# Editing a minibinder against a Crotalaria pallida TF-B3 domain-containing protein

Target sequence, possibly a single domain: MLGHNCSIDQIVQMANETVFNLPVVDTLEIVNIANKQEYQVPAAFIQNYHNQLGVYWTIHCLDGSVFKFYYLESRGRSNWGRIMFGWKDFQASLRIADGQTVTFKYLGMSRFRVDLPAPVMEEEEEKN

Starting binder, 86 residues: DDSGKLFKELIDEQAEEMDEETVDAFYDMLDEDNDKLINALREAWDFLKNSQGMDPKERRRKAKKLLKKAWKIVKEYLKKKKKAAQ

A model of the two together, with the target as the first chain:
Amino acid sequence: MLGHNCSIDQIVQMANETVFNLPVVDTLEIVNIANKQEYQVPAAFIQNYHNQLGVYWTIHCLDGSVFKFYYLESRGRSNWGRIMFGWKDFQASLRIADGQTVTFKYLGMSRFRVDLPAPVMEEEEEKN
Amino acid sequence: DDSGKLFKELIDEQAEEMDEETVDAFYDMLDEDNDKLINALREAWDFLKNSQGMDPKERRRKAKKLLKKAWKIVKEYLKKKKKAAQ
């Protein structure tokens, strides 16, 4: 019997742990480019999963952080799709480097996980 | 939060008002990372994110107006492309 008195933190941790136990359906690799916030999604990935891909993608990280990407598709252009918004916050939070390949493990239904560890807080992240 | 659905709906509705060549240019410009188009789309997106408490009819009207800027950019691009091809 799952506890009726679970704290919000316990519920979030339990949900995140469940996501990281889900089987990985496929992977998606995107190379981070400095100052680029919009990324084309490979046509082969879209061809395989287009019926599952909605306008919001949910990105689960090892530290329990969750990010949302806005995914734009085309009605008339087959296997075309592009991450338009949300990358900036994701990149900054994980301190993803210029040229770094990010592997998104696809979990189905527009859900992904990223196994990158949370960064150690450093001075360059604290730009005021 | 309905911002993502509304954004897609408005783009698709306005695309239906355009000829095939203009719609193709819209997506070609995104493939080219055209800054003017991307910035116009971001302006409309930021408005939608920040206006969820607004009257829905007025919110939709203002978002449509912002997205029309994006389609104007596409039409200008297509005009220049056609002139250069002559």
């Amino acid at each position: 019997m799952l506890g009726h008195n679970c704290s919000i933190d316990q519920i979030v941790q339990m949900a995140n742990e469940t996501v990281f136990n889900l089987p990985v359906v496929d992977t998606l690799e995107i190379v981070n480019i400095a100052n680029k916030q919009e990324y084309q999604v490979p046509a082969a990935f879209i061809q395989n999963y287009h019926n599952q891909l909605g306008v919001y993608w949910t990105i689960h990280c090892l530290d329990g952080s969750v990010f949302k990407f806005y995914y734009l598709e085309s009605r008339g252009r087959s296997n075309w799709g592009r991450i338009m918004f949300g990358w900036k916050d994701f990149q900054a939070s994980l301190r993803i480097a210029d040229g770094q390949t990010v592997t998104f493990k696809y979990l189905g239904m527009s859900r992904f996980r990223v196994d990158l560890p949370a960064p150690v807080m450093e001075e360059e992240e604290e730009k005021n | 939060d309905d911002s993502g659905k509304l954004f897609k709906e408005l783009i698709d509705e306005q695309a239906e008002e355009m000829d095939e060549e203009t719609v193709d240019a819209f997506y070609d410009m995104l493939d080219e990372d055209n800054d003017k188009l991307i910035n116009a789309l971001r302006e409309a997106w930021d408005f939608l994110k920040n206006s969820q408490g607004m009257d829905p009819k007025e919110r939709r009207r203002k978002a449509k107006k912002l997205l029309k800027k994006a389609w104007k950019i596409v039409k200008e691009y297509l005009k220049k492309k056609k002139k250069a091809a002559q």

The target site spans strands and loops, offering aromatic rings (Tyr56, Tyr70, Trp80, Phe85), positive charges (Lys36, Arg75, Arg77, Arg82) and acids (Glu38, Glu73) to three binder helices. All structures and outcomes come from a prediction model and its scoring, with nothing measured in a lab. Each mutant edits the parent sequence, meaning the best binder so far.

## Mutant 1

What comes of leucine in place of Phe7 and valine in place of Leu30?

The pair is predicted to diminish binding greatly. Leu7 keeps target Tyr70 but loses target Phe85, while Val30 loses a backbone hydrogen bond with target Arg82. Both smaller side chains may fit the surface less well.

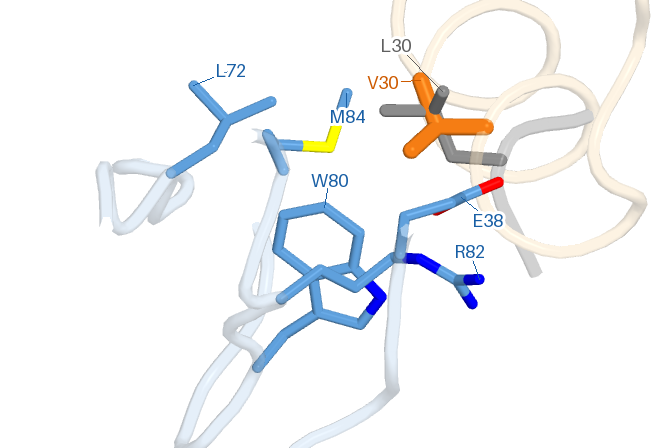
Valine in place of Leu30, near target Trp80, Arg82 and Met84, with the old side chain gray, the new orange and target residues blue. Here and below, any dashes link polar atoms that lie close in one sampled model; the text follows the consensus of the predictions, so the two can differ.

## Mutant 2

How about valine in place of Ile38 and glutamine in place of Leu41?

This mutant is far inferior by the score. Val38 still rests against target Glu38. Gln41 puts a polar amide beside target Leu72, Met84 and Phe85, probably a poor match for that greasy patch.

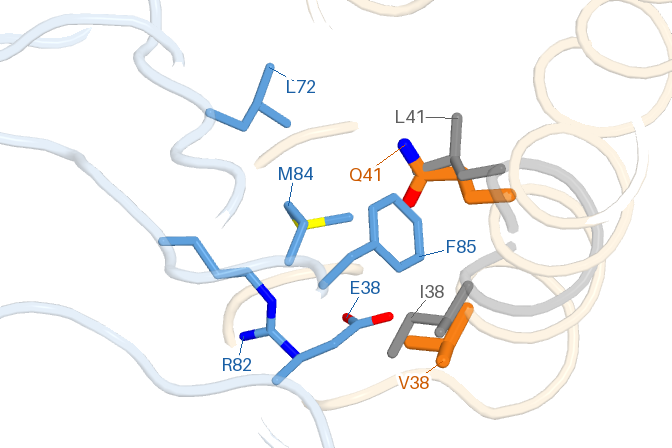
Valine in place of Ile38 and glutamine in place of Leu41, near target Glu38, Met84 and Phe85.

## Mutant 3

What do valine in place of Ile11 and glutamate in place of Asp24 do?

They are expected to hurt. Glu24 preserves the bonds with target Arg77, but the shorter Val11 gives up a light touch on target Leu72. Backbone hydrogen bonds with target Tyr70 also go, suggesting that helix 1 shifts.

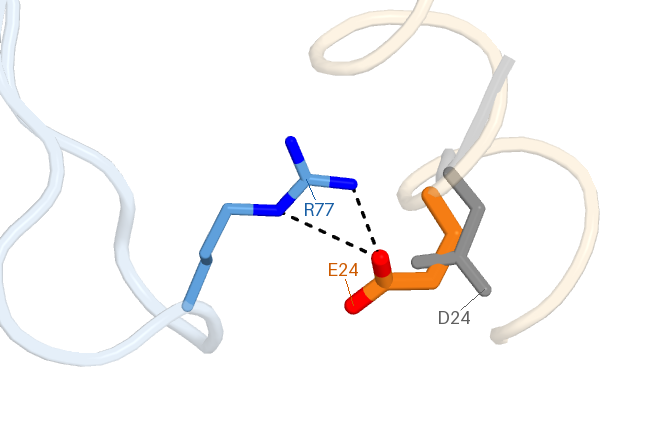
Glutamate in place of Asp24, beside target Arg77.

## Mutant 4

How do tryptophan in place of Phe7 and glutamate in place of Arg42 fare?

Predicted binding diminishes sharply. Trp7 adds contact with target Leu72 and Met84, while Glu42 forfeits the salt bridge to target Glu38. Ring bulk or charge reversal could be responsible.

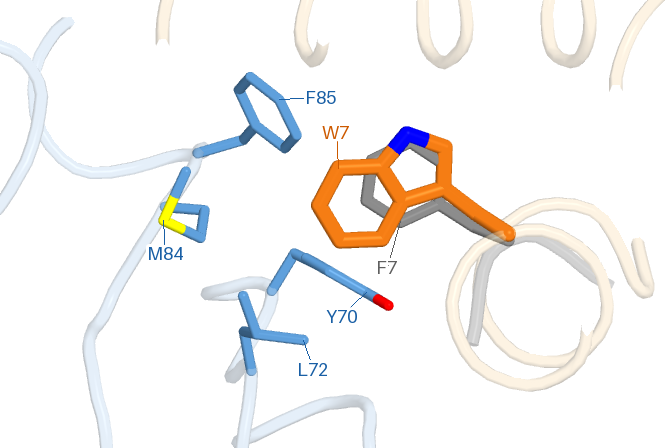
Tryptophan in place of Phe7, among target Tyr70, Leu72, Met84 and Phe85.

## Mutant 5

What follows from glutamate in place of Asp31 and methionine in place of Lys49?

The edits are predicted to boost binding, and both enter the parent sequence. Glu31 keeps the salt bridge to target Arg77 and the hydrogen bond to target Trp80, and its longer chain now lies against that ring. Position 49, previously without lasting contact, grazes target Tyr56. Either addition could account for the gain.

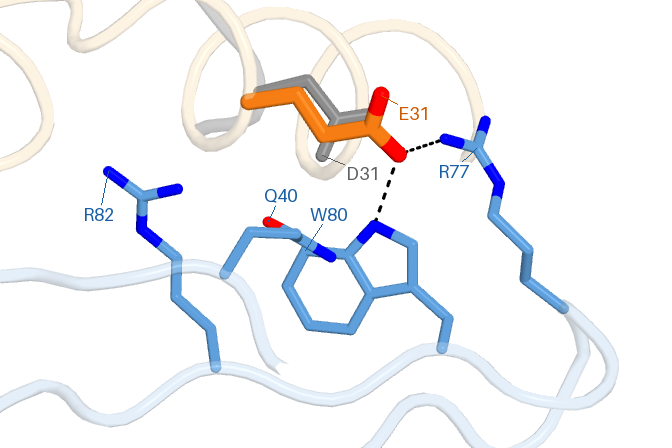
Glutamate in place of Asp31, near target Arg77 and Trp80.

## Mutant 6

What happens with glutamate in place of Asp24 and arginine in place of Glu31?

The result is far inferior by the score, and the binder cannot be placed reliably. Both original acids pair with target Arg77, so a positive Arg31 plausibly turns attraction into repulsion.

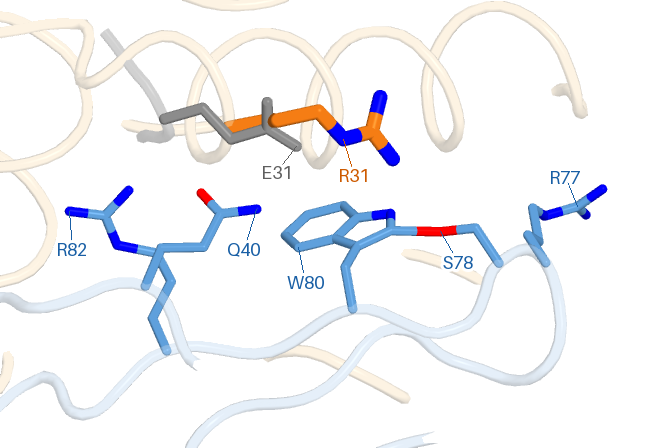
Arginine in place of Glu31, with target Arg77, Trp80 and Arg82.

## Mutant 7

How about tryptophan in place of Glu16 and phenylalanine in place of Leu41?

These are expected to hurt badly. Trp16 touches target Arg75 but cannot keep the salt bridge. Phe41 presses against target Leu72 and Met84, contact that may crowd the interface or fail to repay the lost charge pair.

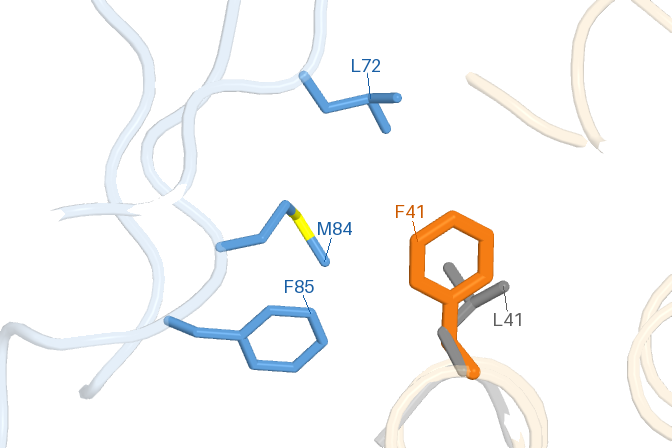
Phenylalanine in place of Leu41, near target Leu72, Met84 and Phe85.

## Mutant 8

What do glutamine in place of Glu31 and proline in place of Ile38 bring?

They greatly diminish predicted binding. Neutral Gln31 stays against target Trp80 but loses its hydrogen bond and salt bridge. Proline may distort helix 3, and nearby binder Asp33 loses its salt bridges to target Lys36 and Arg82.

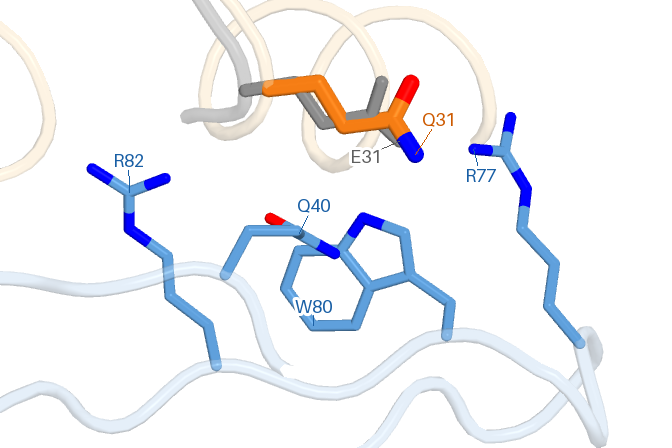
Glutamine in place of Glu31, near target Arg77 and Trp80.

## Mutant 9

What about methionine in place of both Phe7 and Glu31?

By the score, this is far inferior. Met7 still meets target Tyr70 and Phe85, though without a flat ring. Met31 only brushes the surface, and losing the polar bonds to target Arg77 and Trp80 probably contributes.

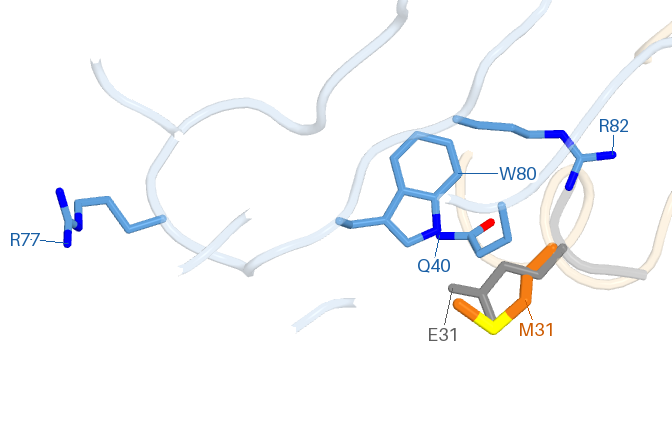
Methionine in place of Glu31, near target Gln40, Trp80 and Arg82.

## Mutant 10

How does tyrosine in place of both Glu31 and Leu41 fare?

It is expected to hurt severely, and no dependable arrangement of the complex emerges. The acid facing target Arg77 is gone, and two bulky rings may be hard to accommodate.

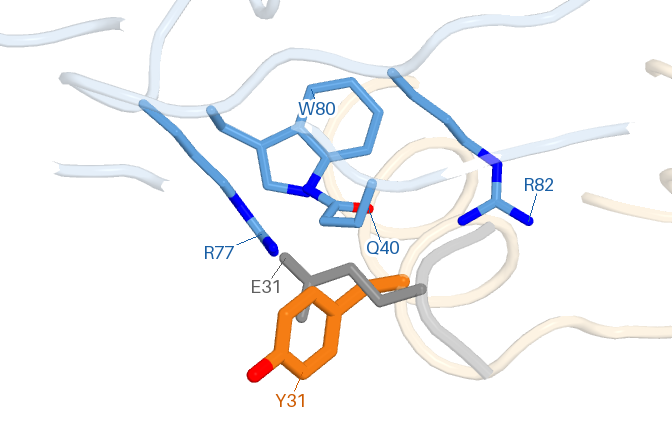
Tyrosine in place of Glu31, with target Arg77 and Trp80.

## Mutant 11

What results from methionine in place of Gly4 and asparagine in place of Lys8?

Binding is predicted to diminish greatly. Met4 trades glycine's backbone hydrogen bonds with target Tyr56 and Tyr70 for packing against target Tyr56 and Lys68, perhaps holding the helix away. Asn8 hydrogen-bonds to target Tyr70 but drops the salt bridge to target Glu73.

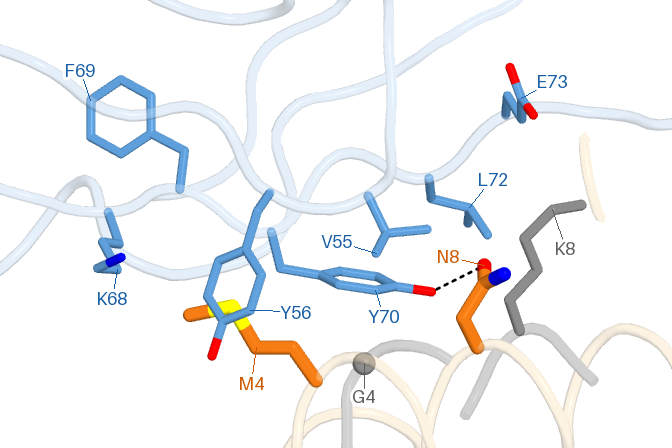
Methionine in place of Gly4 and asparagine in place of Lys8, near target Tyr56, Tyr70 and Glu73.

## Mutant 12

How about glutamate in place of Tyr27 and methionine in place of Arg42?

The mutant is far inferior by the score, although Glu27 gains polar bonds with target Ser74, Arg75 and Arg77. These may not replace a ring lying against target Trp80. Met42 also loses the salt bridge to target Glu38 and only skims target Phe85.

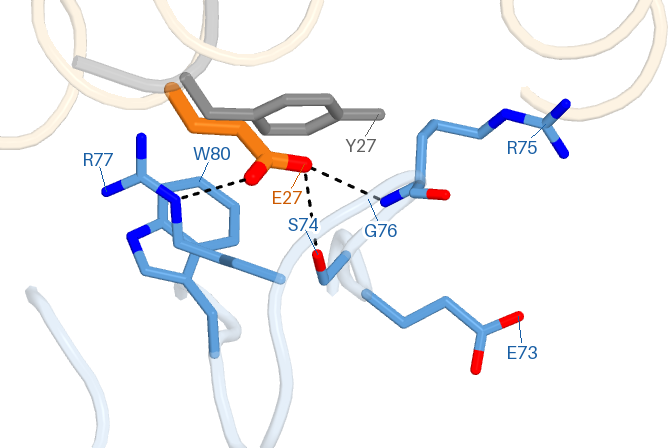
Glutamate in place of Tyr27, among target Ser74, Arg75, Arg77 and Trp80.

## Mutant 13

What do glutamine in place of Asp24 and histidine in place of Ile38 do?

Predicted binding is about level, so the parent sequence stays. His38 adds hydrogen bonds to target Gln37 and Glu38 and reaches target Phe85. This may offset the salt bridges lost between position 24 and target Arg77, and between binder Arg42 and target Glu38.

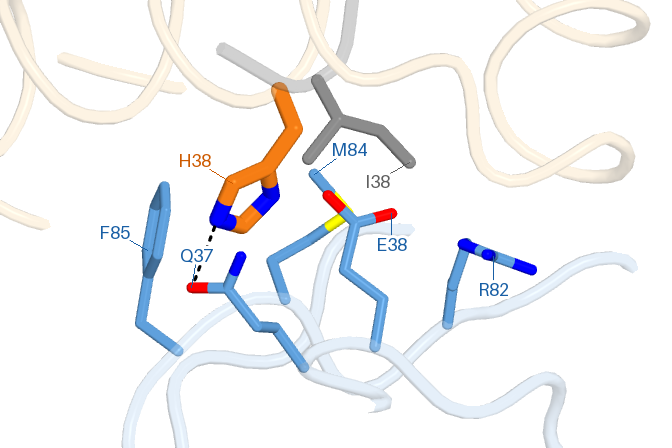
Histidine in place of Ile38, near target Gln37, Glu38 and Phe85.

## Mutant 14

What comes of leucine in place of Lys8 and histidine in place of Tyr27?

The pair is expected to hurt greatly, and the binder's position becomes uncertain. Leucine cannot form lysine's salt bridge to target Glu73, and histidine's smaller ring may cover target Arg77 and Trp80 less well.

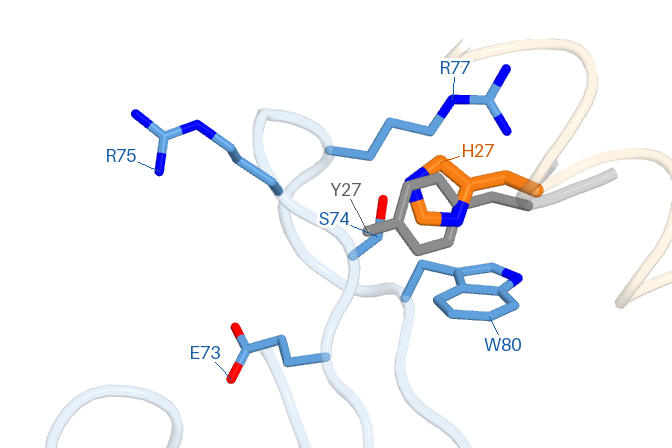
Histidine in place of Tyr27, with target Ser74, Arg77 and Trp80.

## Mutant 15

How do glutamine in place of Ile38 and tyrosine in place of Trp45 fare?

This mutant is superior by the score and becomes the parent sequence. Gln38 stays against target Glu38, while Tyr45 keeps target Tyr70 and Phe85 but releases target Tyr56. Binder Leu30 and Glu31 gain contact with target Arg82 and Gln40, respectively, though binder Arg42 loses its salt bridge. The binder may settle more snugly, but neither edit can be credited alone.

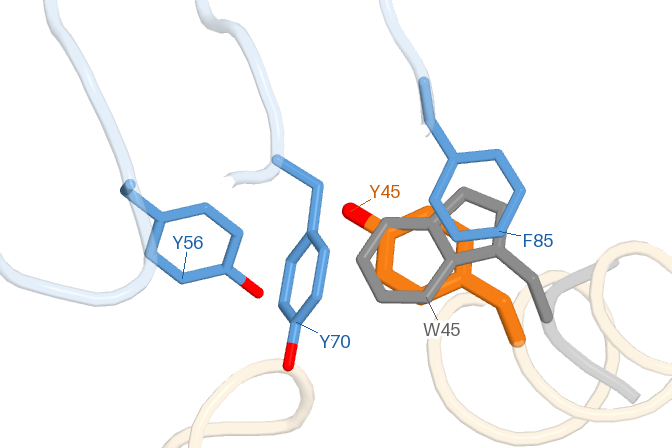
Tyrosine in place of Trp45, near target Tyr56, Tyr70 and Phe85.

## Mutant 16

What happens with glycine in place of Asp24 and glutamine in place of Asp33?

They are predicted to diminish binding. Gly24 retains only the backbone hydrogen bond with target Arg77, and Gln33 loses the salt bridges to target Lys36 and Arg82. Removing two acids likely weakens attraction to this positive surface.

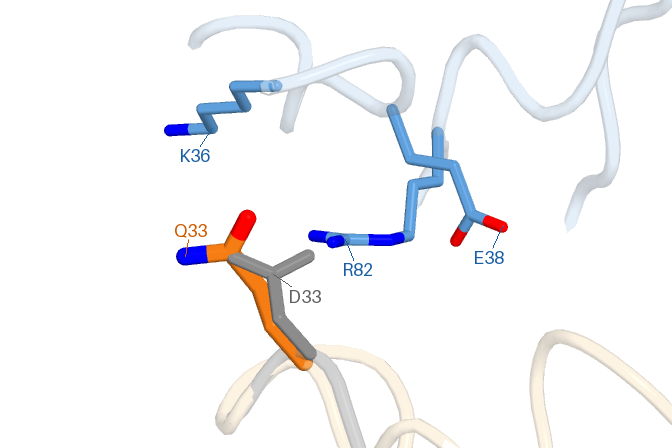
Glutamine in place of Asp33, near target Lys36, Glu38 and Arg82.

## Mutant 17

What about arginine in place of Tyr27 and asparagine in place of Gln38?

The outcome is far inferior by the score, with no trustworthy placement of the binder. Arg27 may repel target Arg77, which tyrosine lies against, and the shorter Asn38 may not reach target Glu38.

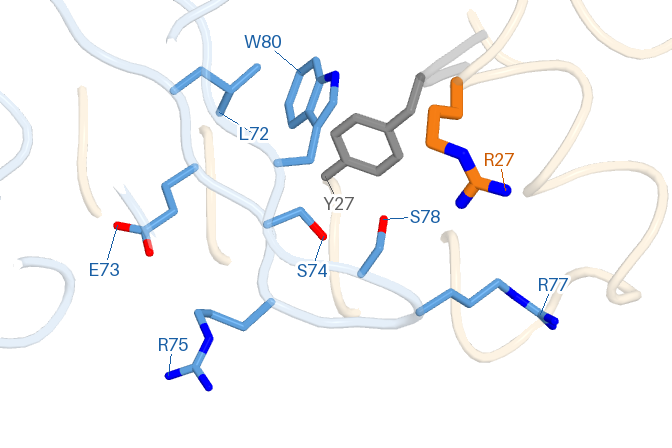
Arginine in place of Tyr27, with target Arg75, Arg77 and Trp80.

## Mutant 18

What follows from alanine in place of Gly4 and glutamine in place of Lys5?

These edits are expected to hurt. Gln5 grazes target Val55 just as lysine does. Ala4 touches target Tyr56 and Tyr70 but loses the backbone hydrogen bond with the former, suggesting little room for even a methyl group.

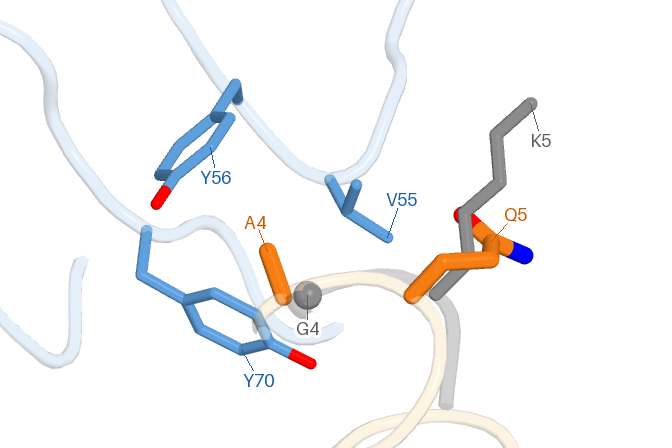
Alanine in place of Gly4 and glutamine in place of Lys5, near target Val55, Tyr56 and Tyr70.

## Mutant 19

What do glutamate in place of Arg42 and phenylalanine in place of Tyr45 bring?

The score is essentially unchanged, and the parent sequence stays. Glu42 loses a hydrogen bond to target Gln37 but still meets target Phe85. Phe45 keeps target Tyr70 and Phe85, so the hydroxyl seems dispensable.

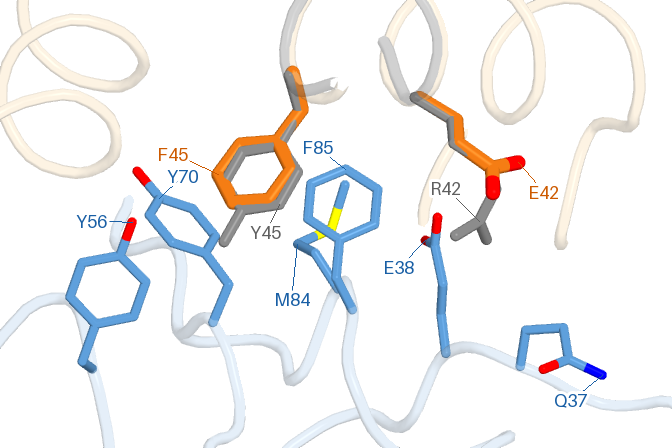
Glutamate in place of Arg42 and phenylalanine in place of Tyr45, near target Gln37, Tyr70 and Phe85.

## What does this target want from a binder?

The best design is mutant 15, far superior to the start by the score and with a confidently predicted interface. Its edits give it Glu31, Gln38, Tyr45 and Met49.

Final sequence: DDSGKLFKELIDEQAEEMDEETVDAFYDMLEEDNDKLQNALREAYDFLMNSQGMDPKERRRKAKKLLKKAWKIVKEYLKKKKKAAQ

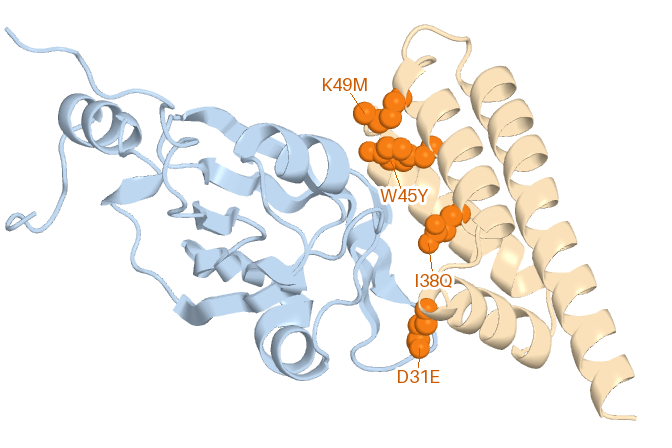
The whole final complex, target pale blue and binder pale orange, with side chains that differ from the start as orange spheres.

Because the edits come in pairs, preferences at single positions are inferences. On binder helix 1, the predictions favor tiny Gly4 against target Tyr56 and Tyr70, Phe7 against target Tyr70 and Phe85, Lys8 beside target Glu73, and Ile11 against target Leu72. On helix 2, they favor aromatic Tyr27 and hydrophobic Leu30 around target Trp80.

They also favor binder acids facing the target's positive charges: Asp12 and Glu16 for target Arg75, Asp24, Asp28 and Glu31 for target Arg77, and Asp33 for target Lys36 and Arg82. Positions 12 and 28 are supported by modelled contacts alone. Helix 3 appears more tolerant, accepting glutamine or histidine at 38, tyrosine or phenylalanine at 45 and, in the final setting, either charge at 42.

The predictions disfavor enlarging Gly4, replacing Phe7 or Tyr27, removing the acid at 31, and making Leu41 polar or aromatic, even where the new side chain adds contacts.